# A nanobody against the sigma factor SigK

The starting design was a 124-residue nanobody set against a helical surface of RNA polymerase sigma factor SigK from Gemmatimonadota. All structures and outcomes here are in silico predictions, with binding judged by a model rather than measured.

Target sequence: MPAPHDALSPLQVARAQTGDRAALDRLLQALQAPLYAHVRGLLDGDAHAAEDVLQDVLLTICRRLPALREPQLARAWAYRIATREAVRRARRDRRFTTDADEDALDAVAAPAHEPAFEPELVAALPGALAGLPRASGTVLRLHYLDGLTYGEIAEALEIPLGTVKSRLAYGLATLRTRLGPLAR

Starting nanobody: QVQLVESGGGLVQAGGSLRLSCAASGRTFIIGAMGWFRQAPGKEREFVAAIIWSDGSTYYADSVKGRFTISRDNAKNTVYLQMNSLKPEDTAVYYCAARVLLFSLSNPKRYLYWGQGTQVTVSS

The two are predicted to dock like this:
């Protein structure tokens, strides 16, 4: 499991909330690459739109950070802001053509237990994300590449925990099918 | 709101040097990077140099590499542009700018805050 980023520790977040400029600078710098990847994934790889959205996201984080009541939740909270802004931009650009794709993924039953860790699939993930449904690709990136817990993903995407689990399971199954000859 | 105030411009002979300063102030501001742009009469504003606020990494336009040096003083919220071996082609209004994003540092459209500019004139 990746270690928590020091810039997002509860102490460093609390310092940023109360005017420590160095803590705020480190926090915002640490968030830029992962939030960019998240937003870009939600916007189907549109780098230009993702930069527009990321700029608004970082300004919003700076403005709202003092009001965050639980510093330990800052990572999930920041991803939620990024999710909302990316979805808003995607709707403005008419990227979300139906809710049916998400409904179909949500209809998949939650697995009885967590998927086994498969190092080969996780190693292939950065190159394979573009071929996955957006909903599955998003949760796979957040969990395996960004290190968010299932609970943090549920908070960030504003979806039920069971939906996180089912999207991960579906995404891994899809990836396994596409990489099966290569993995064996 | 961020306010940027440039100083240090003026008239200088070719081959000479100038040091520009830009002090950032404001009630609340977020700065990922600061930079310098310049605009000669009748020309578009062009990138000169930028510095990443948190780690001091620097970036330069090809036309100024080796002659100009950007630096920062975090305690004073100030960036500097040391301009050496000045040429008449360097004559322009120099603008300090600040931004949040750390991507595409040469793109002026990604800079949110701008100073009023300071004139640099290099005589032959």
């Amino acid at each position: 499991m990746p270690a928590p980023h020091d810039a997002l520790s509860p102490l460093q977040v609390a310092r940023a909330q109360t005017g420590d400029r160095a803590a705020l600078d480190r926090l915002l710098q640490a968030l830029q690459a992962p939030l960019y990847a998240h937003v870009r994934g939600l916007l189907d790889g549109d780098a230009h739109a993702a930069e527009d959205v990321l700029q608004d996201v970082l300004l919003t984080i700076c403005r709202r950070l003092p009001a965050l009541r639980e510093p330990q939740l800052a990572r999930a909270w920041a991803y939620r802001i990024a999710t909302r802004e990316a979805v808003r931009r995607a709707r403005r650009d008419r990227r979300f053509t139906t809710d049916a794709d998400e409904d179909a993924l949500d209809a998949v039953a939650a697995p009885a237990h967590e998927p086994a860790f498969e190092p080969e699939l996780v190693a292939a993930l950065p190159g394979a994300l573009a071929g996955l449904p957006r909903a599955s690709g998003t949760v796979l990136r957040l969990h395996y590449l960004d290190g968010l817990t299932y609970g943090e993903i549920a908070e960030a995407l504003e979806i039920p925990l069971g939906t996180v689990k089912s999207r991960l399971a579906y995404g891994l199954a899809t990836l396994r099918t596409r990489l099966g000859p290569l993995a064996r | 709101q961020v306010q940027l105030v440039e100083s240090g411009g003026g008239l200088v002979q070719a081959g000479g040097s100038l040091r520009l300063s830009c002090a950032a102030s404001g009630r609340t501001f977020i700065i990922g990077a600061m930079g310098w742009f310049r605009q000669a009469p009748g020309k578009e504003r062009e990138f000169v140099a930028a510095i990443i606020w948190s780690d001091g990494s620097t970036y330069y336009a090809d036309s100024v590499k080796g002659r100009f040096t950007i630096s920062r003083d975090n305690a004073k919220n100030t960036v500097y542009l040391q301009m050496n071996s000045l040429k008449p082609e360097d004559t322009a209004v120099y603008y300090c700018a600040a931004r949040v994003l750390l991507f595409s540092l040469s793109n002026p459209k990604r800079y949110l805050y701008w100073g009023q500019g300071t004139q640099v004139t290099v005589s032959s």

Residues are numbered sequentially along each chain, not by an antibody scheme. CDR3 made most of the contacts: its hydrophobic stretch from V100 to F103 lay against target Q32, Y36, L54, L58 and L59, among others, while S104 and R110 met target E51. CDR1 and CDR2 touched the edges of the site. Each mutant was built on and compared with the parent, the best design at that point.

## 1. R110Y

Binder R110, in CDR3, packed against target E51 and formed salt bridges with E51 and D52. The tyrosine mutant was favored by the calculation and became the parent. Y110 lay against target E51, D52 and Q55 and hydrogen-bonded to D52. Binder F103 also gained contact with E51, and binder K109 formed a salt bridge with D52. Broader packing, with a neighbor supplying the charge, probably outweighed the lost arginine.

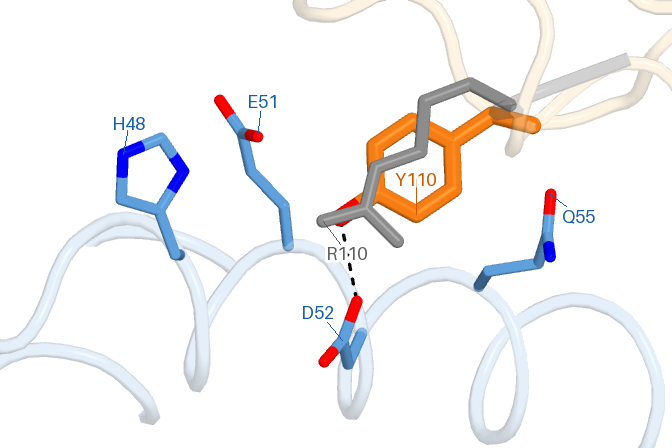
R110Y beside target H48, E51, D52 and Q55, with the old side chain in gray, the new one in orange and target residues in blue. These views use one predicted model apiece and draw its polar contacts as dashes; a bond that most other predictions lack is treated as absent in the text.

## 2. Y110S

Serine replaced binder Y110, which touched target E51, D52 and Q55. By the score, this mutant was far inferior. The model could not place it with confidence. Serine keeps a hydroxyl but presumably lacks the reach and packing surface of the ring.

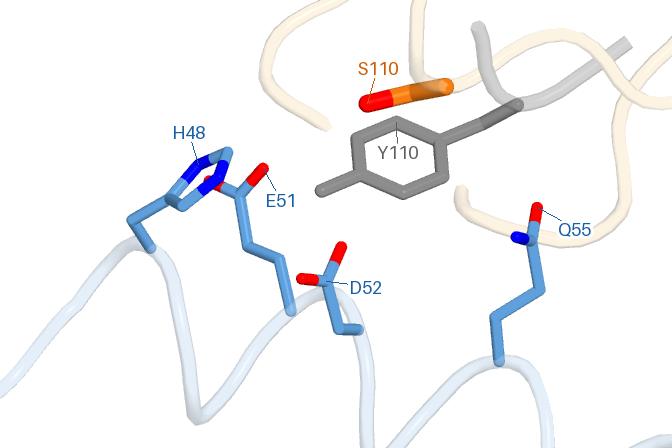
Y110S with target H48, E51, D52 and Q55.

## 3. D55F

Binder D55, in CDR2, hydrogen-bonded to target Q29 in the parent. The calculation strongly disfavored phenylalanine here. No reliable pose emerged, perhaps because a bulky nonpolar ring cannot replace a small acceptor beside the glutamine amide.

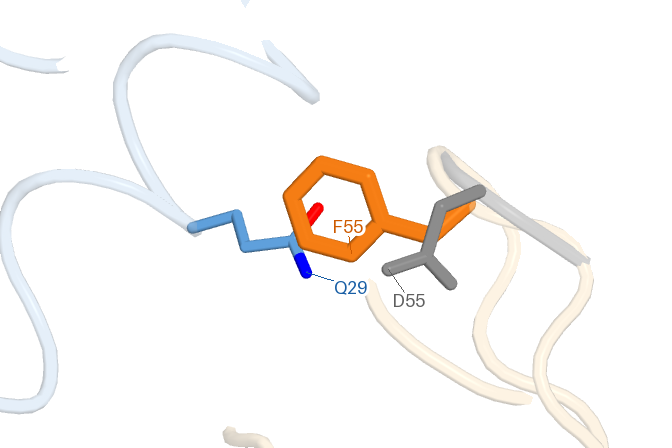
D55F laid onto the parent's pose, near target Q29.

## 4. V100I

Binder V100, in CDR3, rested on target L58 and L59, and its backbone hydrogen-bonded to Q32. Isoleucine proved superior by the score and was carried forward alongside Y110. It kept those contacts and also reached target L28. The extra carbon likely filled the space among the leucines while preserving valine's branched shape.

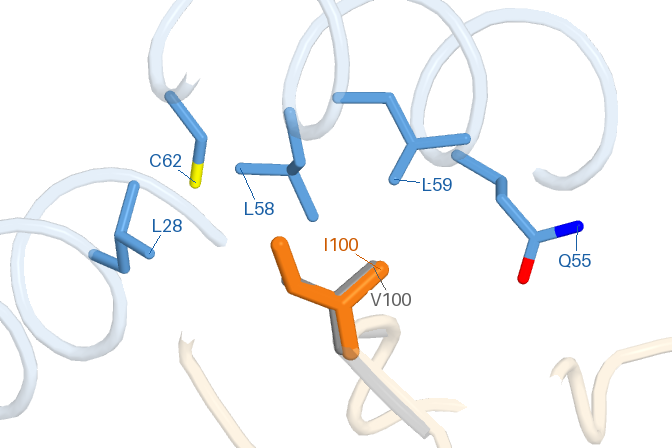
V100I among target L28, Q55, L58, L59 and C62.

## 5. Y110A

Alanine took the place of binder Y110, which packed on target E51, D52 and Q55 and hydrogen-bonded to D52. This mutant was heavily disfavored by the calculation. Its placement was uncertain, consistent with a methyl group supplying neither the packing nor the bond.

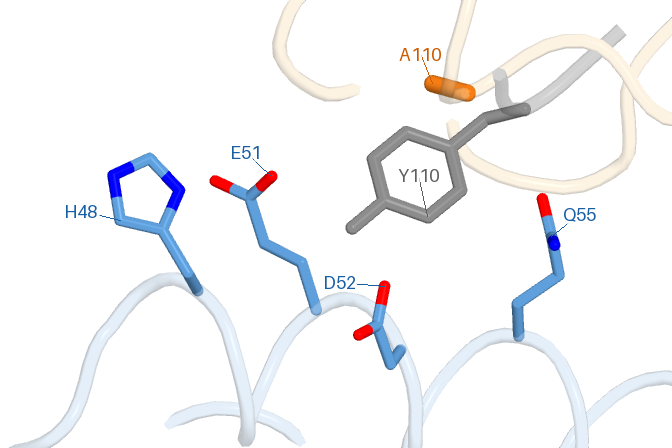
Y110A next to target H48, E51, D52 and Q55.

## 6. Y110F

This replacement removed only the hydroxyl from binder Y110, the hydrogen-bond partner of target D52. The score put the mutant far below the parent. It had no dependable pose. Together with the serine result, this suggests that the acidic patch needed both the ring and the hydroxyl at its tip.

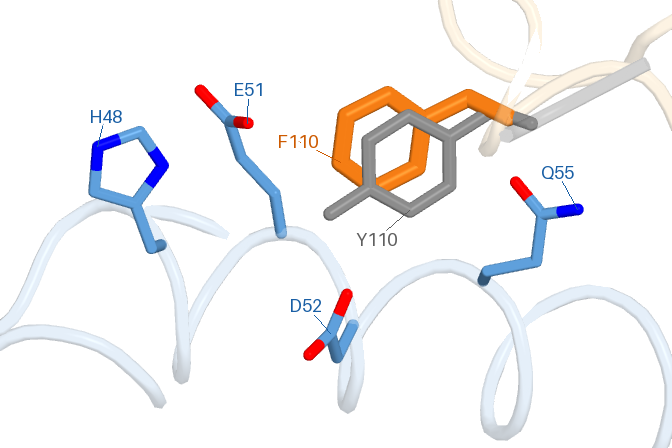
Y110F shown with target H48, E51, D52 and Q55.

## 7. S104Y

Binder S104, in CDR3, hydrogen-bonded to target E51. Tyrosine at this position was markedly inferior by the score. Y104 packed against E51 without that bond, although binder Y110 gained one to E51. Binder L101 lost contact with target E51 and Q55, and binder F103 with E51. The large ring probably disturbed the seating of the loop.

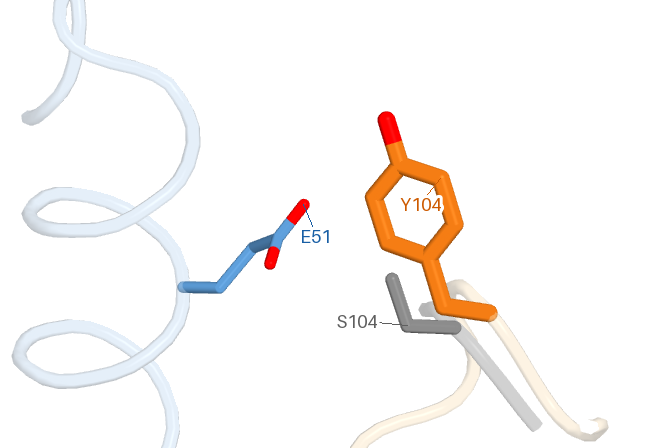
S104Y beside target E51.

## 8. L101I

Binder L101, in CDR3, packed against target E51, L54 and Q55. Its isomer isoleucine was strongly disfavored by the calculation. I101 still touched L54 and Q55 but no longer E51. Moving the branch closer to the backbone may have spoiled a close fit.

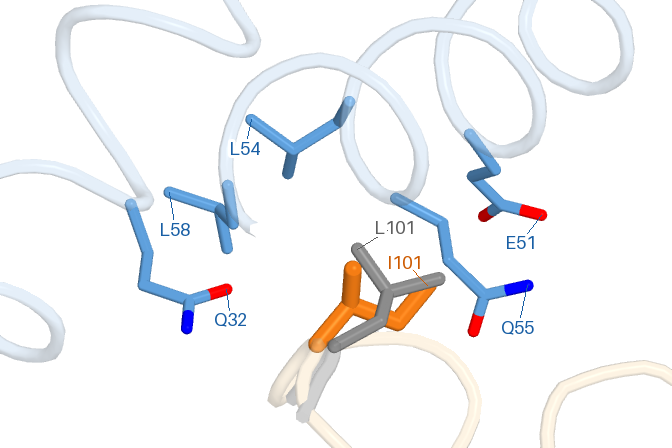
L101I with target Q32, E51, L54, Q55 and L58.

## 9. F103H

The ring of binder F103, in CDR3, lay against target Q32, Y36, E51 and L54. With histidine, the design was far inferior by the score. The model found no convincing arrangement for the complex. A smaller, more polar ring is probably a poor partner for Y36 and L54.

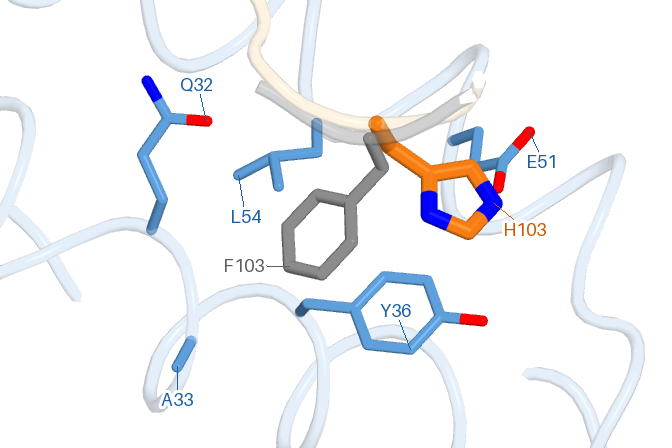
F103H superimposed on the parent's pose, with target Q32, A33, Y36, E51 and L54.

## 10. F29Y

Binder F29, in CDR1, had touched target R21 in the starting design but made no consistent target contact in the parent. The calculation disfavored tyrosine by a wide margin. The pose became uncertain, and the contacts do not explain why.

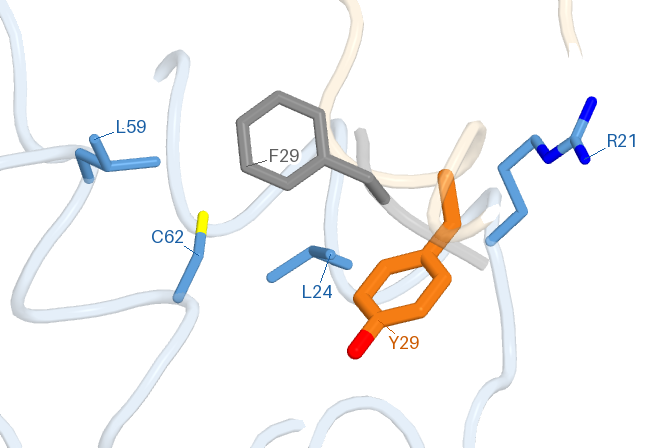
F29Y with target R21, L24, L59 and C62.

## 11. F103S

Serine replaced binder F103 at its seat against target Q32, Y36, E51 and L54. The mutant scored far below the parent. As with histidine, no trustworthy pose resulted, which points to a need for a large nonpolar side chain here.

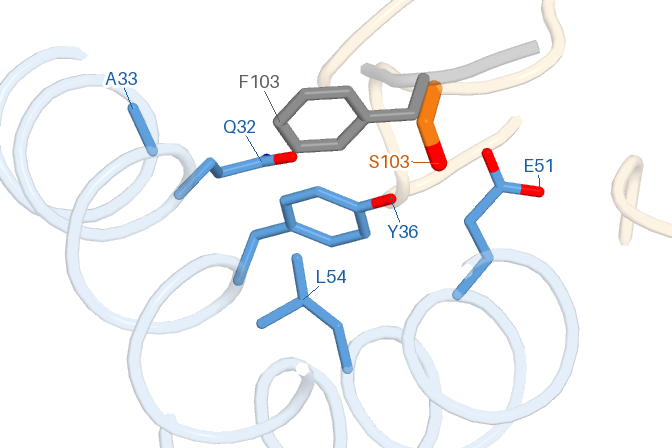
F103S laid onto the parent's pose, with target Q32, A33, Y36, E51 and L54.

## 12. I100Y

Binder I100 sat among target L28, L58 and L59, with a backbone hydrogen bond to Q32. Tyrosine was sharply disfavored by the calculation. The mutant could not be positioned reliably. The leucine cluster apparently had room for one carbon more than valine, but not for a long ring with a polar tip.

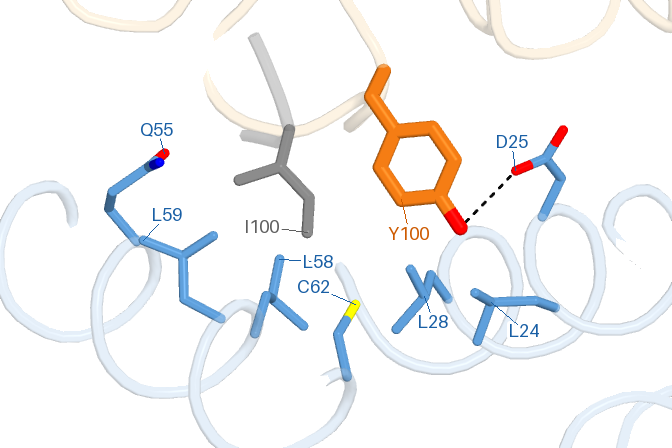
I100Y with target L24, D25, L28, Q55, L58, L59 and C62.

## 13. L101F

Phenylalanine replaced binder L101, which touched target E51, L54 and Q55. By the score, the result was greatly inferior. No pose was predicted with confidence. Since both phenylalanine and isoleucine are hydrophobic, leucine's particular shape probably mattered here.

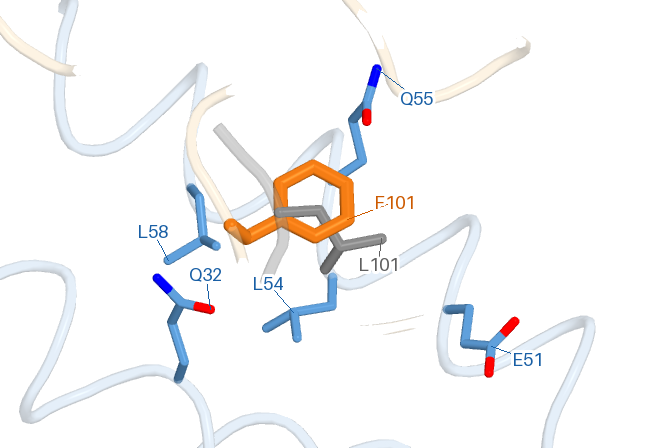
L101F near target Q32, E51, L54, Q55 and L58.

## 14. I30D

Binder I30, in CDR1, packed against target L24 in the parent, having touched L59 and C62 at the start. The calculation strongly disfavored aspartate. D30 only grazed target C62, while binder I100 lost target L28 and binder F103 lost target E51. A charge on this nonpolar patch likely unsettled the wider interface.

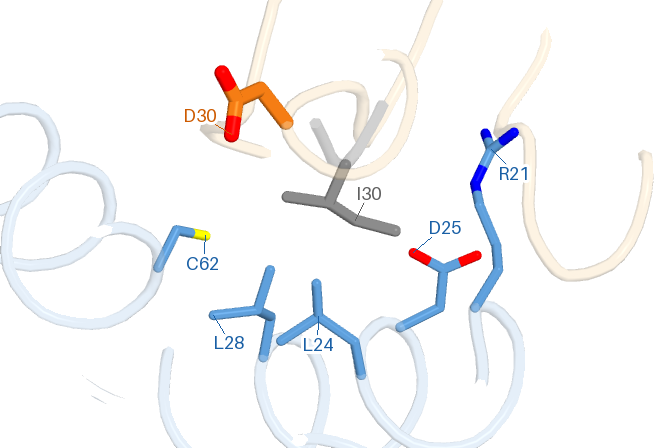
I30D with target R21, L24, D25, L28 and C62.

## 15. K109R

Binder K109, in CDR3, formed a salt bridge with target D52. Arginine was about equal by the score, and the parent kept its lysine. R109 made the same bridge, suggesting that the positive charge mattered more than the group carrying it.

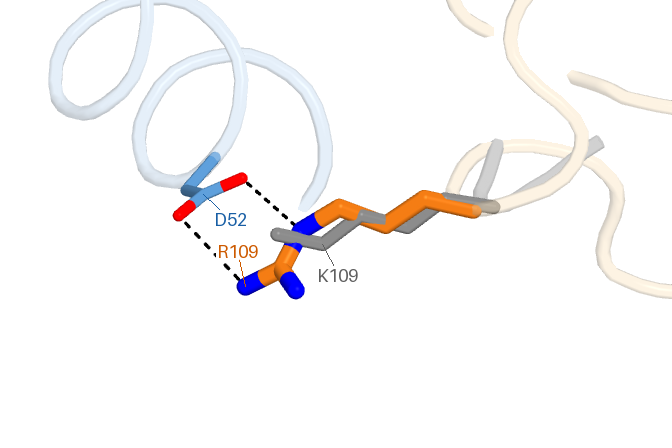
K109R beside target D52.

## 16. I31F

Binder I31, in CDR1, only brushed target D25. The phenylalanine mutant was inferior by the score. F31 made the same marginal contact, so the added bulk gained no packing, but the contacts leave the decline unexplained.

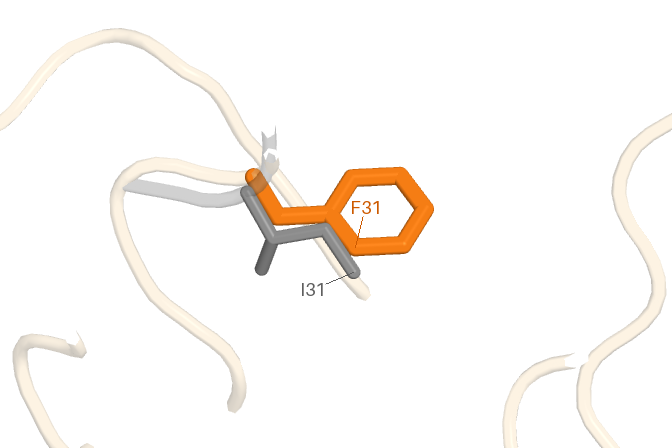
I31F, with no target residue close enough to be drawn.

## 17. Y110R

This replacement restored the original arginine, now alongside I100, where binder Y110 touched target E51, D52 and Q55. It was heavily disfavored by the calculation. R110 regained its salt bridges with E51 and D52, but did not pack on Q55. Binder F103 lost E51 and binder K109 lost its bridge to D52. This mirrored the first mutant and suggests that tyrosine also supported its neighbors' contacts.

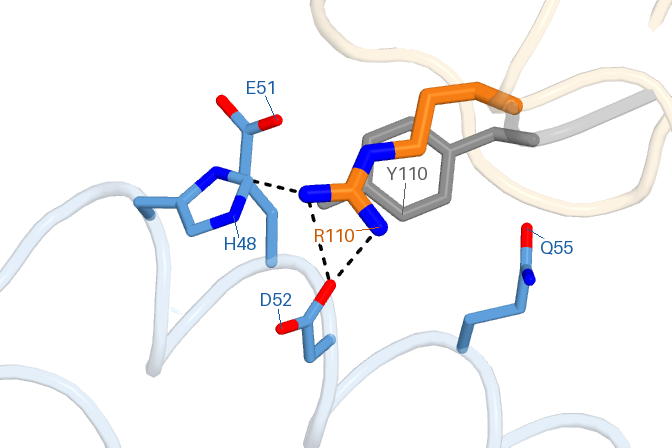
Y110R with target H48, E51, D52 and Q55.

## The final design and what SigK favors

The best design carried R110Y+V100I. It was far superior to the start by the score, and its predicted interface was moderately confident.

Final nanobody: QVQLVESGGGLVQAGGSLRLSCAASGRTFIIGAMGWFRQAPGKEREFVAAIIWSDGSTYYADSVKGRFTISRDNAKNTVYLQMNSLKPEDTAVYYCAARILLFSLSNPKYYLYWGQGTQVTVSS

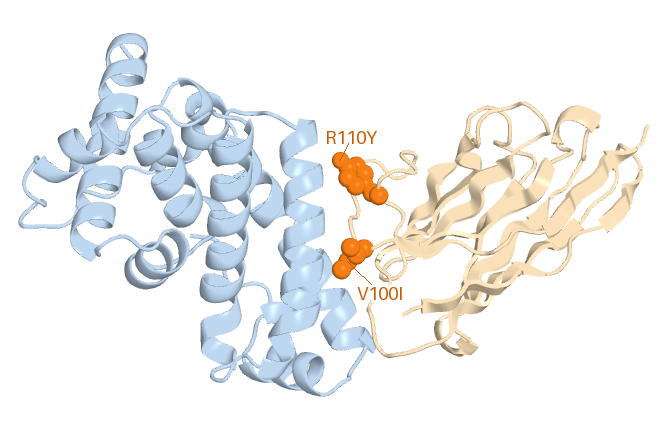
The final complex, with the target in pale blue, the binder in pale orange and the side chains that differ from the start as orange spheres.

The predictions favored a closely fitted hydrophobic CDR3: isoleucine at binder position 100 against target L28, L58 and L59, leucine at 101 against L54 and Q55, and phenylalanine at 103 against Y36 and L54. The backbones of binder I100 and L102 hydrogen-bonded to target Q32.

At the target's acidic E51 and D52, the predictions favored tyrosine at binder position 110, a small hydrogen-bonding serine at 104, and either lysine or arginine at 109. At the edges, they supported keeping nonpolar binder I30 against target L24 and polar binder D55 beside target Q29.

The calculation argued against aromatic rings at binder positions 31, 55, 100, 101 and 104, isoleucine at 101, smaller polar residues at 103, aspartate at 30 and tyrosine at 29. At 110, no other residue tried approached tyrosine, even the arginine that complemented the target's charge.